# Mutations in an antibody Fv directed at a snake cystatin

The binder covered a surface formed by an acidic helix, the adjoining β-strands and a loop rich in proline and tryptophan. The target was a cystatin from Colubroidea, and the binder was an antibody Fv of 226 residues. All structures and binding outcomes were computed rather than measured.

Target sequence: IPGGLSPRDVTDPDVQEAAAFAVEKYNAGSKNDYYFKERRVVEAQSQVVSGVKYYLMMELLKTTCKKTVGRPKGYQEIQNCNLPPENQQEEITCRFEVWSRPWLPSTSLTK

Starting design: VH: QVQLVQSGAEVRKPGASVKVSCKASGDSFSIYGYSWVRQAPGQGLEWMGSIFPLIGTPAYAQKFQGRVTITADESTSTAYMELSSLRSEDTAIYYCARLSQFSRAFRSWGKGTLVTVSS VL: DIQMTQSPSTLSASIGDRVTITCRASEGIDDNLAWYQQKPGKAPKLLIYKADFLASGAPSRFSGSGSGTDFTLTISSLQPDDFATYYCQQVYTFPFTFGGGTKLEIK

Backbone model:
């Protein structure tokens, strides 16, 4: 089983958690002044390695929430952000790799 | 959703051992972590230990180190907890729980197994 | 070991009240905090994970907040079904310790 890619249901709670993490990491690393929120997970795959890697293709939408110097918004706050009118919406498609190794400290879960 | 089915209630005398099973229904047993939590009558929740079948090495609370053995059998999708040198204060309900992949929260719980230690 | 201190140990409140339960970690745990509800004779049920994510199947009147060492669980409008004991748990590092619990009594 190791080394093979397995399709995953996009509604799977594990995929949903991976997607939430991916959105937070994207916004933290992005230089855009506005938060991008999850529109949907297009597809998901997983791979048993030293842990489980999740490969996500996601559509993100630019919101009207501007990043501030205070505490960054978490996933739940980002998802509550409003969108601009439909004719002004900016959508991007991103691929993410998220690596789950729950036996390690939480700060080492990523990529 | 996963269903965790635990073995039935046990009665033991002090000094004996007990082994409780937790069968996971559903896919991909080995990629999740499994924890054992006990609750003595009228008391709170107490984490005993966890196992992650992918790496095979359990982690134990210091209080139980030397008396608890947590194992996983991938072929039967079953986690086990064995507690030895039983004392009356080990009388409790013993729960198994499955950890979520990223948050490590205990998302699914078994119904618990009552272990009674009496002379 | 990271100790989790819940307060209050017992809380009485009326239907419709806003209820807040607190949990303090002895060391920083970032957002690695879960909340569980346990009714008499039943296994615990996950309510909140990662400090502020509502678990699937949990009522929307429940919310969580906090990071680092100080965390809260809030019930926006108390319902009869919310009579239970609530536990916090850190899942930052082994051992994954629980708080002592808060028994919520509805008046």
């Amino acid at each position: 089983i190791p080394g093979g890619l397995s399709p995953r249901d996009v509604t799977d709670p594990d995929v949903q958690e991976a997607a939430a993490f991916a959105v937070e990491k994207y916004n933290a690393g992005s230089k855009n002044d506005y938060y991008f929120k999850e529109r949907r997970v297009v597809e998901a795959q997983s791979q048993v390695v030293s842990g489980v890697k999740y490969y996500l293709m996601m559509e993100l939408l630019k919101t009207t929430c501007k990043k501030t110097v205070g505490r960054p918004k978490g996933y739940q706050e980002i998802q509550n952000c409003n969108l601009p009118p439909e004719n002004q919406q900016e959508e991007i498609t991103c691929r993410f790799e998220v690596w789950s190794r729950p036996w390690l400290p939480s700060t080492s879960l990523t990529k | 959703q996963v269903q965790l089915v635990q073995s039935g209630a046990e009665v033991r005398k002090p000094g004996a051992s007990v082994k409780v099973s937790c069968k996971a229904s559903g896919d991909s047993f080995s990629i999740y972590g499994y924890s054992w939590v006990r609750q003595a009558p009228g008391q709170g929740l107490e984490w005993m230990g966890s196992i992650f079948p992918l790496i095979g090495t359990p982690a134990y609370a210091q209080k139980f180190q030397g008396r608890v053995t947590i194992t996983a059998d991938e072929s039967t999708s079953t986690a086990y907890m064995e507690l030895s040198s039983l004392r009356s204060e080990d009388t409790a309900i013993y729960y198994c729980a499955r950890l979520s992949q990223f948050s490590r929260a205990f998302r699914s719980w078994g119904k618990g197994t009552l272990v009674t230690v009496s002379s | 070991d990271i100790q989790m201190t819940q307060s209050p140990s017992t809380l009485s409140a009326s239907i419709g009240d806003r209820v807040t339960i607190t949990c303090r970690a002895s060391e920083g745990i970032d957002d690695n905090l879960a909340w569980y509800q346990q009714k008499p004779g039943k296994a615990p049920k996950l309510l909140i994970y990662k400090a502020d994510f509502l678990a699937s199947g949990a009522p929307s009147r429940f919310s969580g907040s906090g990071s680092g060492t100080d965390f809260t669980l809030t019930i926006s409008s108390l319902q009869p079904d919310d009579f239970a004991t609530y536990y916090c748990q850190q899942v930052y590092t082994f051992p994954f310790t629980f708080g002592g619990g808060t028994k919520l009594e509805i008046k």

Residues were numbered sequentially along each chain, not by an antibody convention. Binder residues are labelled heavy or light. In the starting model, heavy CDR-H3 bridged the target's helix and strands, CDR-H2 lay against target Pro102 and Trp103, and the light chain touched the edge of the site. Each step was made on the best design so far, called the parent.

## Step 1: heavy Arg104→Ser; light Asn32→Thr, Phe53→Lys and Leu54→Ser

The prediction was that these four mutations may render the binder less potent than the parent. In CDR-H3, heavy Arg104 had packed against target Pro102 and hydrogen-bonded to the backbone of target Pro102 and Leu104, whereas serine made no lasting contact. In CDR-L2, light Phe53 had rested on target Ala20, Tyr75 and Gln76, but lysine only grazed target Glu24. Light positions 32 and 54 made little or no contact in either form.

The pose shifted, and heavy Tyr32 lost its hydrogen bond to target Asp14. Losing the arginine's reach was a plausible cause, although no mutation was tested separately. The parent was retained.

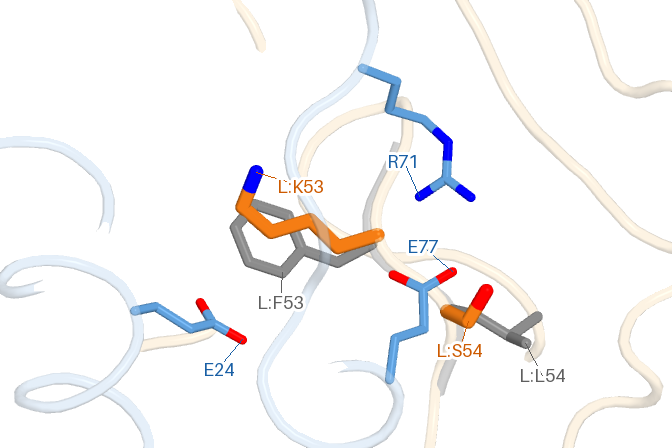
Light Phe53→Lys and Leu54→Ser near target Glu24, Arg71 and Glu77, with the old binder laid onto the new pose (old side chains gray, new ones orange, target residues blue). Each close-up shows one of several predicted models, with close polar atoms joined by dashes; the text counts only contacts that most of the models share.

## Step 2: heavy Gln101→Phe

Relative to the parent, heavy Gln101→Phe made the binder a poorer one in the model. This CDR-H3 glutamine had packed against target Asp14 and Ser100, bonding to the latter through both side chain and backbone. Phenylalanine kept the backbone bond and lay against target Gly51, Val52, Ser100, Pro102 and Trp103, but lost the side-chain bond and the Asp14 contact. The rigid ring may have fitted this partly polar spot badly despite its broader packing, and it was not kept.

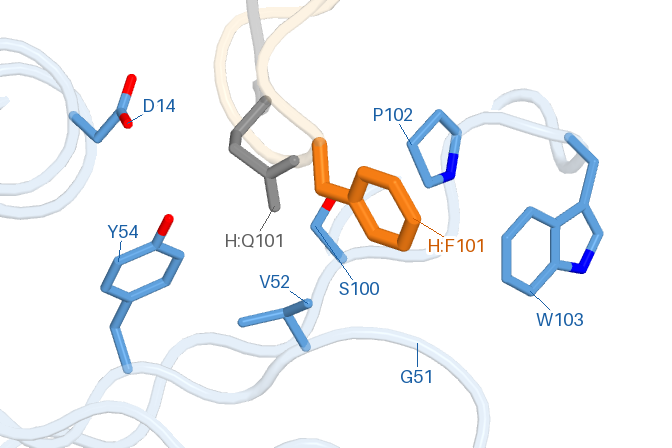
Heavy Gln101→Phe with target Asp14, Gly51, Val52, Tyr54, Ser100, Pro102 and Trp103.

## Step 3: heavy Ser100→Ala

As a variant of the parent, heavy Ser100→Ala was predicted to be a stronger binder. Both side chains only brushed target Glu17, so direct contact did not explain the gain. Elsewhere, heavy Ser103 added a side-chain hydrogen bond to target Glu17, and light Asp52 came to rest on target Gln76. Alanine may have helped CDR-H3 settle against the helix. This variant became the parent.

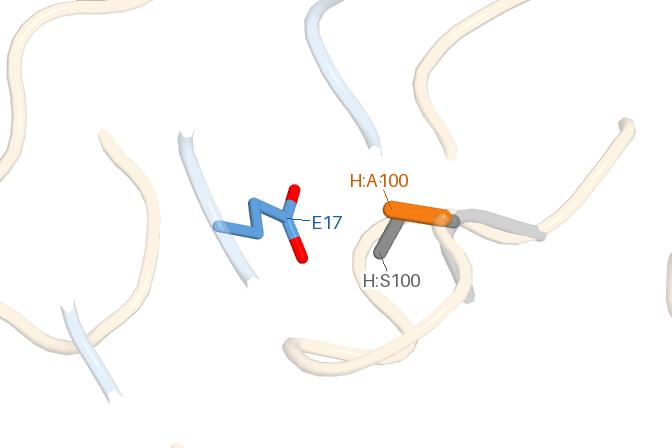
Heavy Ser100→Ala beside target Glu17.

## Step 4: heavy Ile55→Asp, Gln101→Tyr and Phe102→Lys; light Phe53→Val

These four mutations were expected to weaken binding greatly. The complex could not be modelled reliably, so the new contacts were unknown. In the parent, heavy Phe102 had sat among target Glu17, Ala18, Tyr54, Val98 and Ser100, between helix and sheet, and heavy Ile55 had leaned on target Trp103. Introducing charges at these hydrophobic contacts was probably costly. Tyrosine also displaced a glutamine bonded to target Tyr54 and Ser100, and valine removed the light-chain ring, so the cause remained unresolved. None was carried forward.

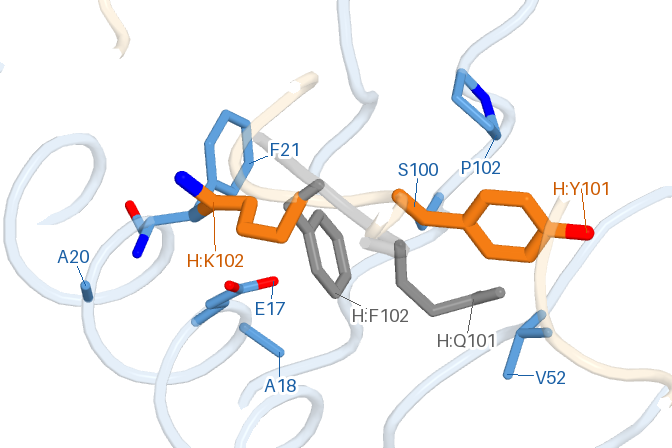
Heavy Phe102→Lys and Gln101→Tyr with target Glu17, Ala18, Ala20, Phe21, Val52, Ser100 and Pro102.

## Step 5: heavy Ser28→Asn

The computed effect of heavy Ser28→Asn on binding was about neutral. Neither side chain at this CDR-H1 position held a contact with the target, consistent with tolerance of a small polar exchange. Light Asp52 lost its contact with target Gln76 at no evident cost. The parent was unchanged.

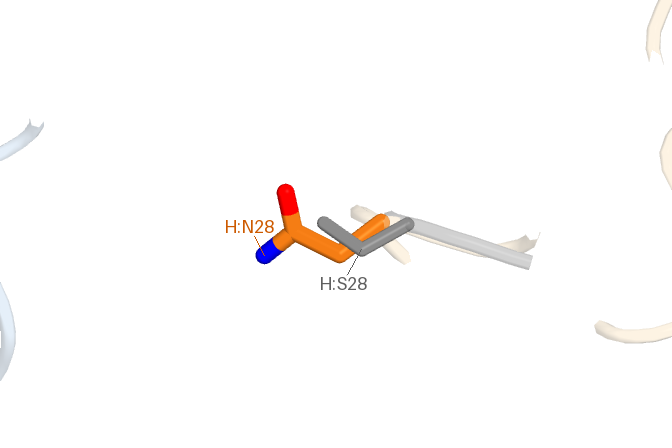
Heavy Ser28→Asn, with no target residue close enough to be drawn.

## Step 6: light Phe53→Thr

For light Phe53→Thr, the predicted call was no appreciable difference. Threonine gave up the ring's packing on target Ala20, Tyr75 and Gln76 and only skimmed Gln76. This peripheral patch therefore seemed to contribute little, and the change at light position 53 became a less likely explanation for steps 1 and 4. The parent was kept.

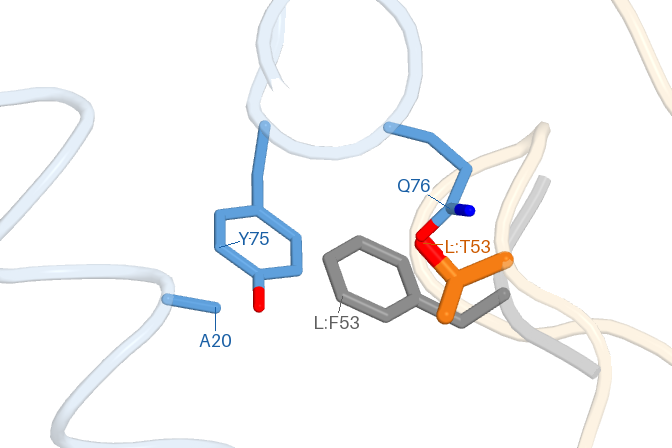
Light Phe53→Thr with target Ala20, Tyr75 and Gln76.

## Step 7: heavy Phe52→Tyr, Leu54→Ile and Ala100→Gly; light Asp52→Ser

Modelling indicated that this combination may render the binder far less potent than the parent. In CDR-H2, heavy Tyr52 preserved the packing on target Pro102 and Trp103. Heavy Leu54 had fitted against target Val48, Gly51 and Trp103, but the β-branched isoleucine made only glancing contact, as did light Ser52 with target Gln76. Heavy Gly100 may have loosened CDR-H3, since neighbouring heavy Gln101 no longer packed on target Tyr54 and Ser100. These effects could not be separated, and the set was discarded.

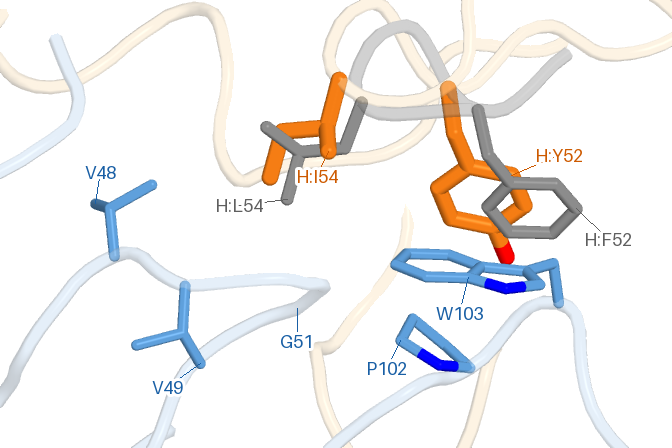
Heavy Leu54→Ile and Phe52→Tyr with target Val48, Val49, Gly51, Pro102 and Trp103.

## Step 8: heavy Phe52→Met

Relative to the parent, heavy Phe52→Met made for a much poorer predicted binder. Methionine still reached target Pro102 but lost target Trp103. Heavy Leu54 also lost target Gly51 and Trp103, and heavy Gln101 lost its side-chain bond to target Ser100. A flat aromatic face suits proline and tryptophan, and here it apparently supported the neighbouring contacts in a way that a flexible chain could not. Phenylalanine was retained.

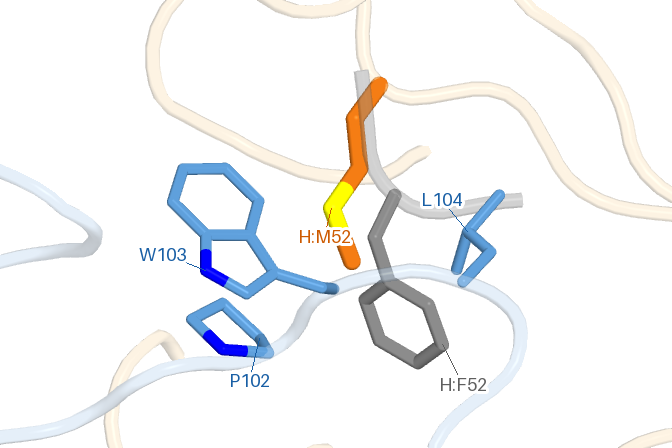
Heavy Phe52→Met with target Pro102, Trp103 and Leu104.

## Step 9: heavy Ile31→Val, Tyr32→Arg and Phe102→Arg; light Phe94→Leu

The variant carrying these four mutations was computed to be a weaker binder than the parent. In CDR-H1, heavy Val31 kept target Val52 and added Gly51. Heavy Arg32 replaced tyrosine's packing and hydrogen bond at target Asp14 with a salt bridge, but came near the like-charged target Arg8. In CDR-L3, light Leu94 lost a faint contact with target Trp103.

Heavy Arg102 lay along target Glu17, Ala18, Phe21 and Val98 and bonded to target Ser100. However, it lost target Tyr54 and the backbone bond to target Glu17, while heavy Gln101 lost its bonds to target Ser100. The new polar contacts apparently did not repay these losses, and the parent stood.

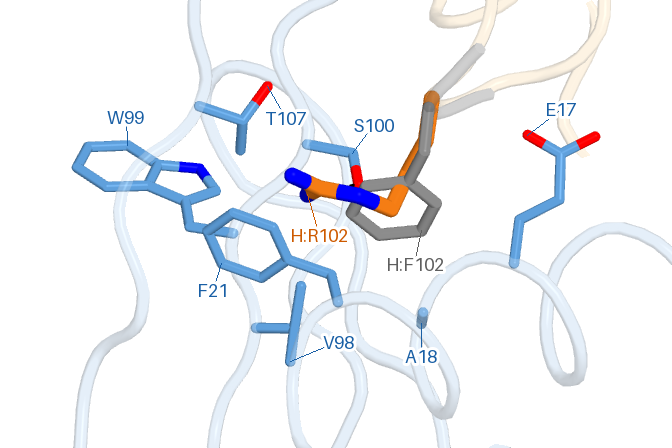
Heavy Phe102→Arg with target Glu17, Ala18, Phe21, Val98, Trp99, Ser100 and Thr107.

## Step 10: heavy Ile31→Val

On its own, heavy Ile31→Val was expected to leave binding essentially unchanged. Valine kept target Val52 and also reached target Val48, while heavy Gln101 lost its packing on target Tyr54. Either branched aliphatic residue seemed to suit this hydrophobic patch, which pointed to the other mutations as the source of the decline in step 9. Isoleucine was kept.

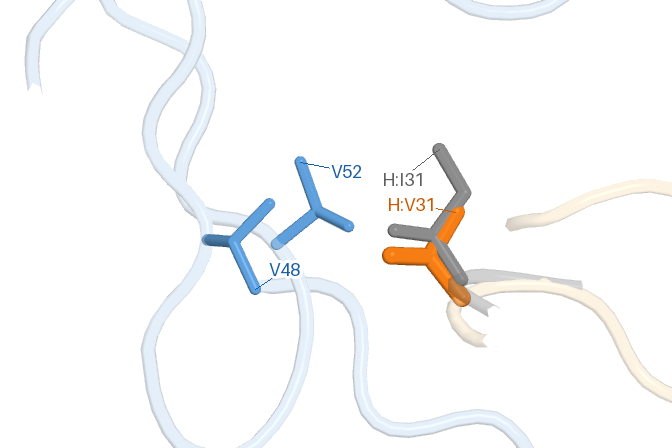
Heavy Ile31→Val with target Val48 and Val52.

## Step 11: heavy Phe102→Glu and Arg107→Val; light Leu54→Ile and Phe94→Asp

The predicted effect of these mutations on binding was strongly negative, and no dependable pose emerged. Glutamate put a negative charge in place of the ring beside target Glu17. Valine removed heavy Arg107 from CDR-H3, and with it a salt bridge to target Glu17 and packing on target Pro13. Both changes plausibly disfavored the acidic helix, though neither was isolated. The two light residues had made little or no contact in the parent, which was retained.

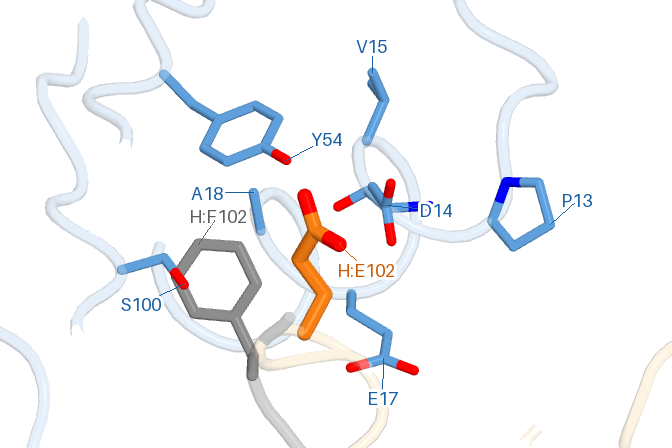
Heavy Phe102→Glu, with the variant laid onto the earlier design's pose, near target Pro13, Asp14, Val15, Glu17, Ala18, Tyr54 and Ser100.

## Step 12: heavy Gln101→Asn

For heavy Gln101→Asn, the computed call was worse. Asparagine kept the hydrogen bond to target Tyr54 and the backbone bond to target Ser100. It lost the side-chain bond to Ser100 and the packing on target Asp14, Tyr54 and Ser100, and a new salt bridge from heavy Arg107 to target Asp14 did not compensate. Together with step 2, this suggested that the position needed both length and flexibility. Glutamine stayed.

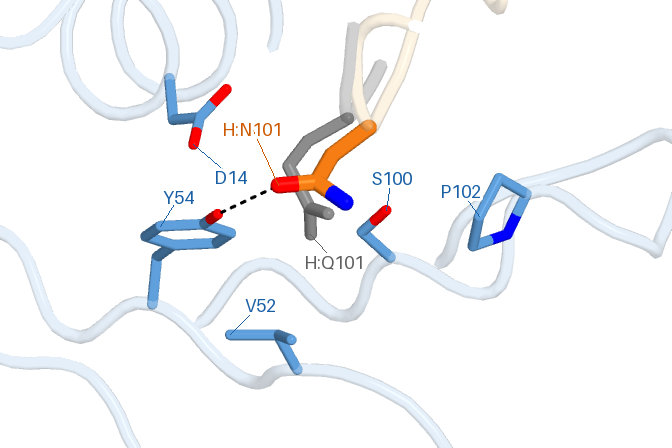
Heavy Gln101→Asn with target Asp14, Val52, Tyr54, Ser100 and Pro102.

## Step 13: heavy Phe52→Gly and Ser103→Gly; light Phe53→His and Leu54→Met

According to the model, these mutations may render the binder far less potent than the parent. No trustworthy pose was obtained. The glycines removed the ring that had rested on target Pro102 and Trp103 and the hydroxyl that had bonded to target Glu17. Given step 8, losing heavy Phe52 could have sufficed. Light Phe53 had already appeared dispensable, and light Leu54 had held no contact. The set was not adopted.

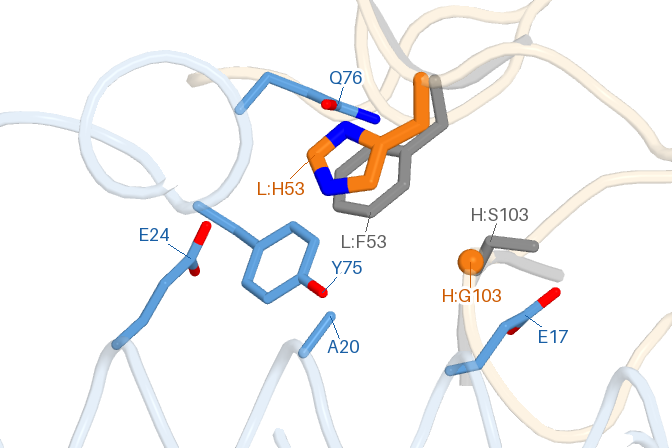
Light Phe53→His and heavy Ser103→Gly, with the variant laid onto the earlier design's pose, near target Glu17, Ala20, Glu24, Tyr75 and Gln76.

## Step 14: heavy Ser28→Asn and Gln101→Met; light Phe53→Ser and Val91→Thr

Relative to the parent, these four mutations gave a better predicted binder. Heavy Met101 gave up glutamine's side-chain hydrogen bonds and its contact with target Tyr54. It kept the backbone bond to target Ser100 and packed on target Asp14, Val52 and Ser100, consistent with length and flexibility mattering more than polarity. In CDR-L3, light Thr91 formed a backbone hydrogen bond to target Ser106, where valine had held no contact.

Heavy Asn28 remained off the target, and light Ser53 only brushed target Gln76. Steps 5 and 6 thus made heavy Met101 and light Thr91 the likelier contributors, although neither was tested alone. All four passed into the new parent.

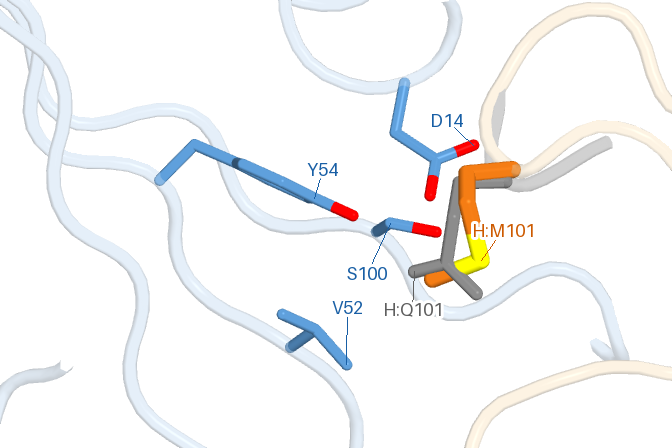
Heavy Gln101→Met with target Asp14, Val52, Tyr54 and Ser100.

## Step 15: heavy Ser103→His and Arg104→Asn; light Tyr49→Phe and Lys50→Ser

As a variant of the parent, this combination was predicted to be a much weaker binder. Heavy Arg104 had bonded to target Ser106 and the backbone of target Pro102 and Leu104, and had packed on target Pro102 and Leu109. The shorter asparagine scarcely reached Pro102. Heavy His103 packed on and bonded to target Glu17, but the backbone bonds from heavy positions 102 and 103 to that glutamate disappeared.

In the framework, light Phe49 made only slight contact with target Glu17, on which tyrosine had packed. Light position 50 stayed off the target. CDR-H3 appeared to have loosened at both helix and loop, though no single cause was established. The parent was kept.

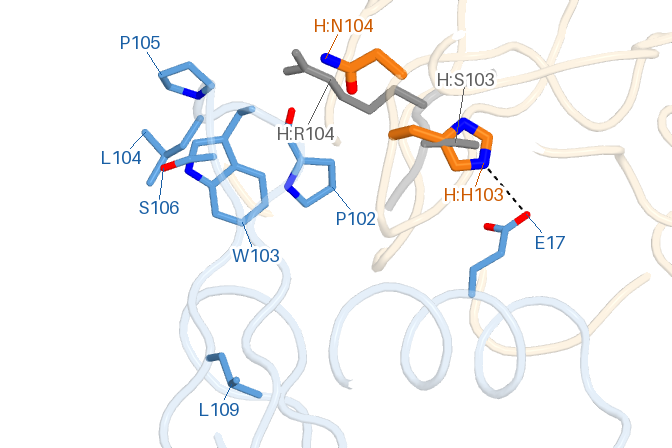
Heavy Arg104→Asn and Ser103→His with target Glu17, Pro102, Trp103, Leu104, Pro105, Ser106 and Leu109.

## The final design

The best design came from step 14 and carried heavy Ser28→Asn, Ser100→Ala and Gln101→Met with light Phe53→Ser and Val91→Thr. It was predicted to bind far better than the starting design, and its interface was modelled with confidence.

Final sequence: VH: QVQLVQSGAEVRKPGASVKVSCKASGDNFSIYGYSWVRQAPGQGLEWMGSIFPLIGTPAYAQKFQGRVTITADESTSTAYMELSSLRSEDTAIYYCARLAMFSRAFRSWGKGTLVTVSS VL: DIQMTQSPSTLSASIGDRVTITCRASEGIDDNLAWYQQKPGKAPKLLIYKADSLASGAPSRFSGSGSGTDFTLTISSLQPDDFATYYCQQTYTFPFTFGGGTKLEIK

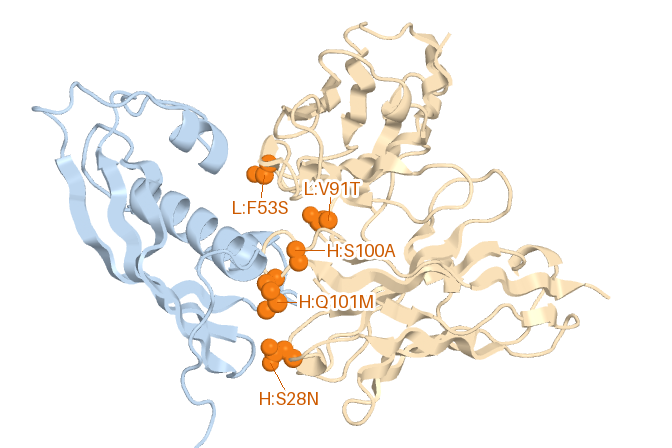
The whole final complex, with the target pale blue, the binder pale orange and the side chains that differ from the start as orange spheres.

## What the predictions favored against this target

The predictions favored an interface centred on CDR-H3, with alanine at heavy position 100 and a long, flexible methionine or glutamine at 101. The best designs kept heavy Phe102 between the target's helix and sheet, heavy Ser103 and Arg107 at target Glu17, and heavy Arg104 reaching the backbone of the target loop. The support for these last four came from contacts and combined mutations only.

Target Pro102 and Trp103 favored an aromatic ring at heavy position 52, flanked by heavy Leu54 and Ile55. Isoleucine or valine served at heavy position 31, beside heavy Tyr32 on target Asp14. In the final model, light Thr91 and Tyr92 added hydrogen bonds to target Ser106, while heavy position 28 and light position 53 tolerated small polar residues.

The clearest changes to avoid were methionine in place of the ring at heavy position 52 and a short amide or rigid ring at heavy position 101. Every combination that put a charge at heavy position 102 or shortened heavy Arg104 was also predicted to bind less well.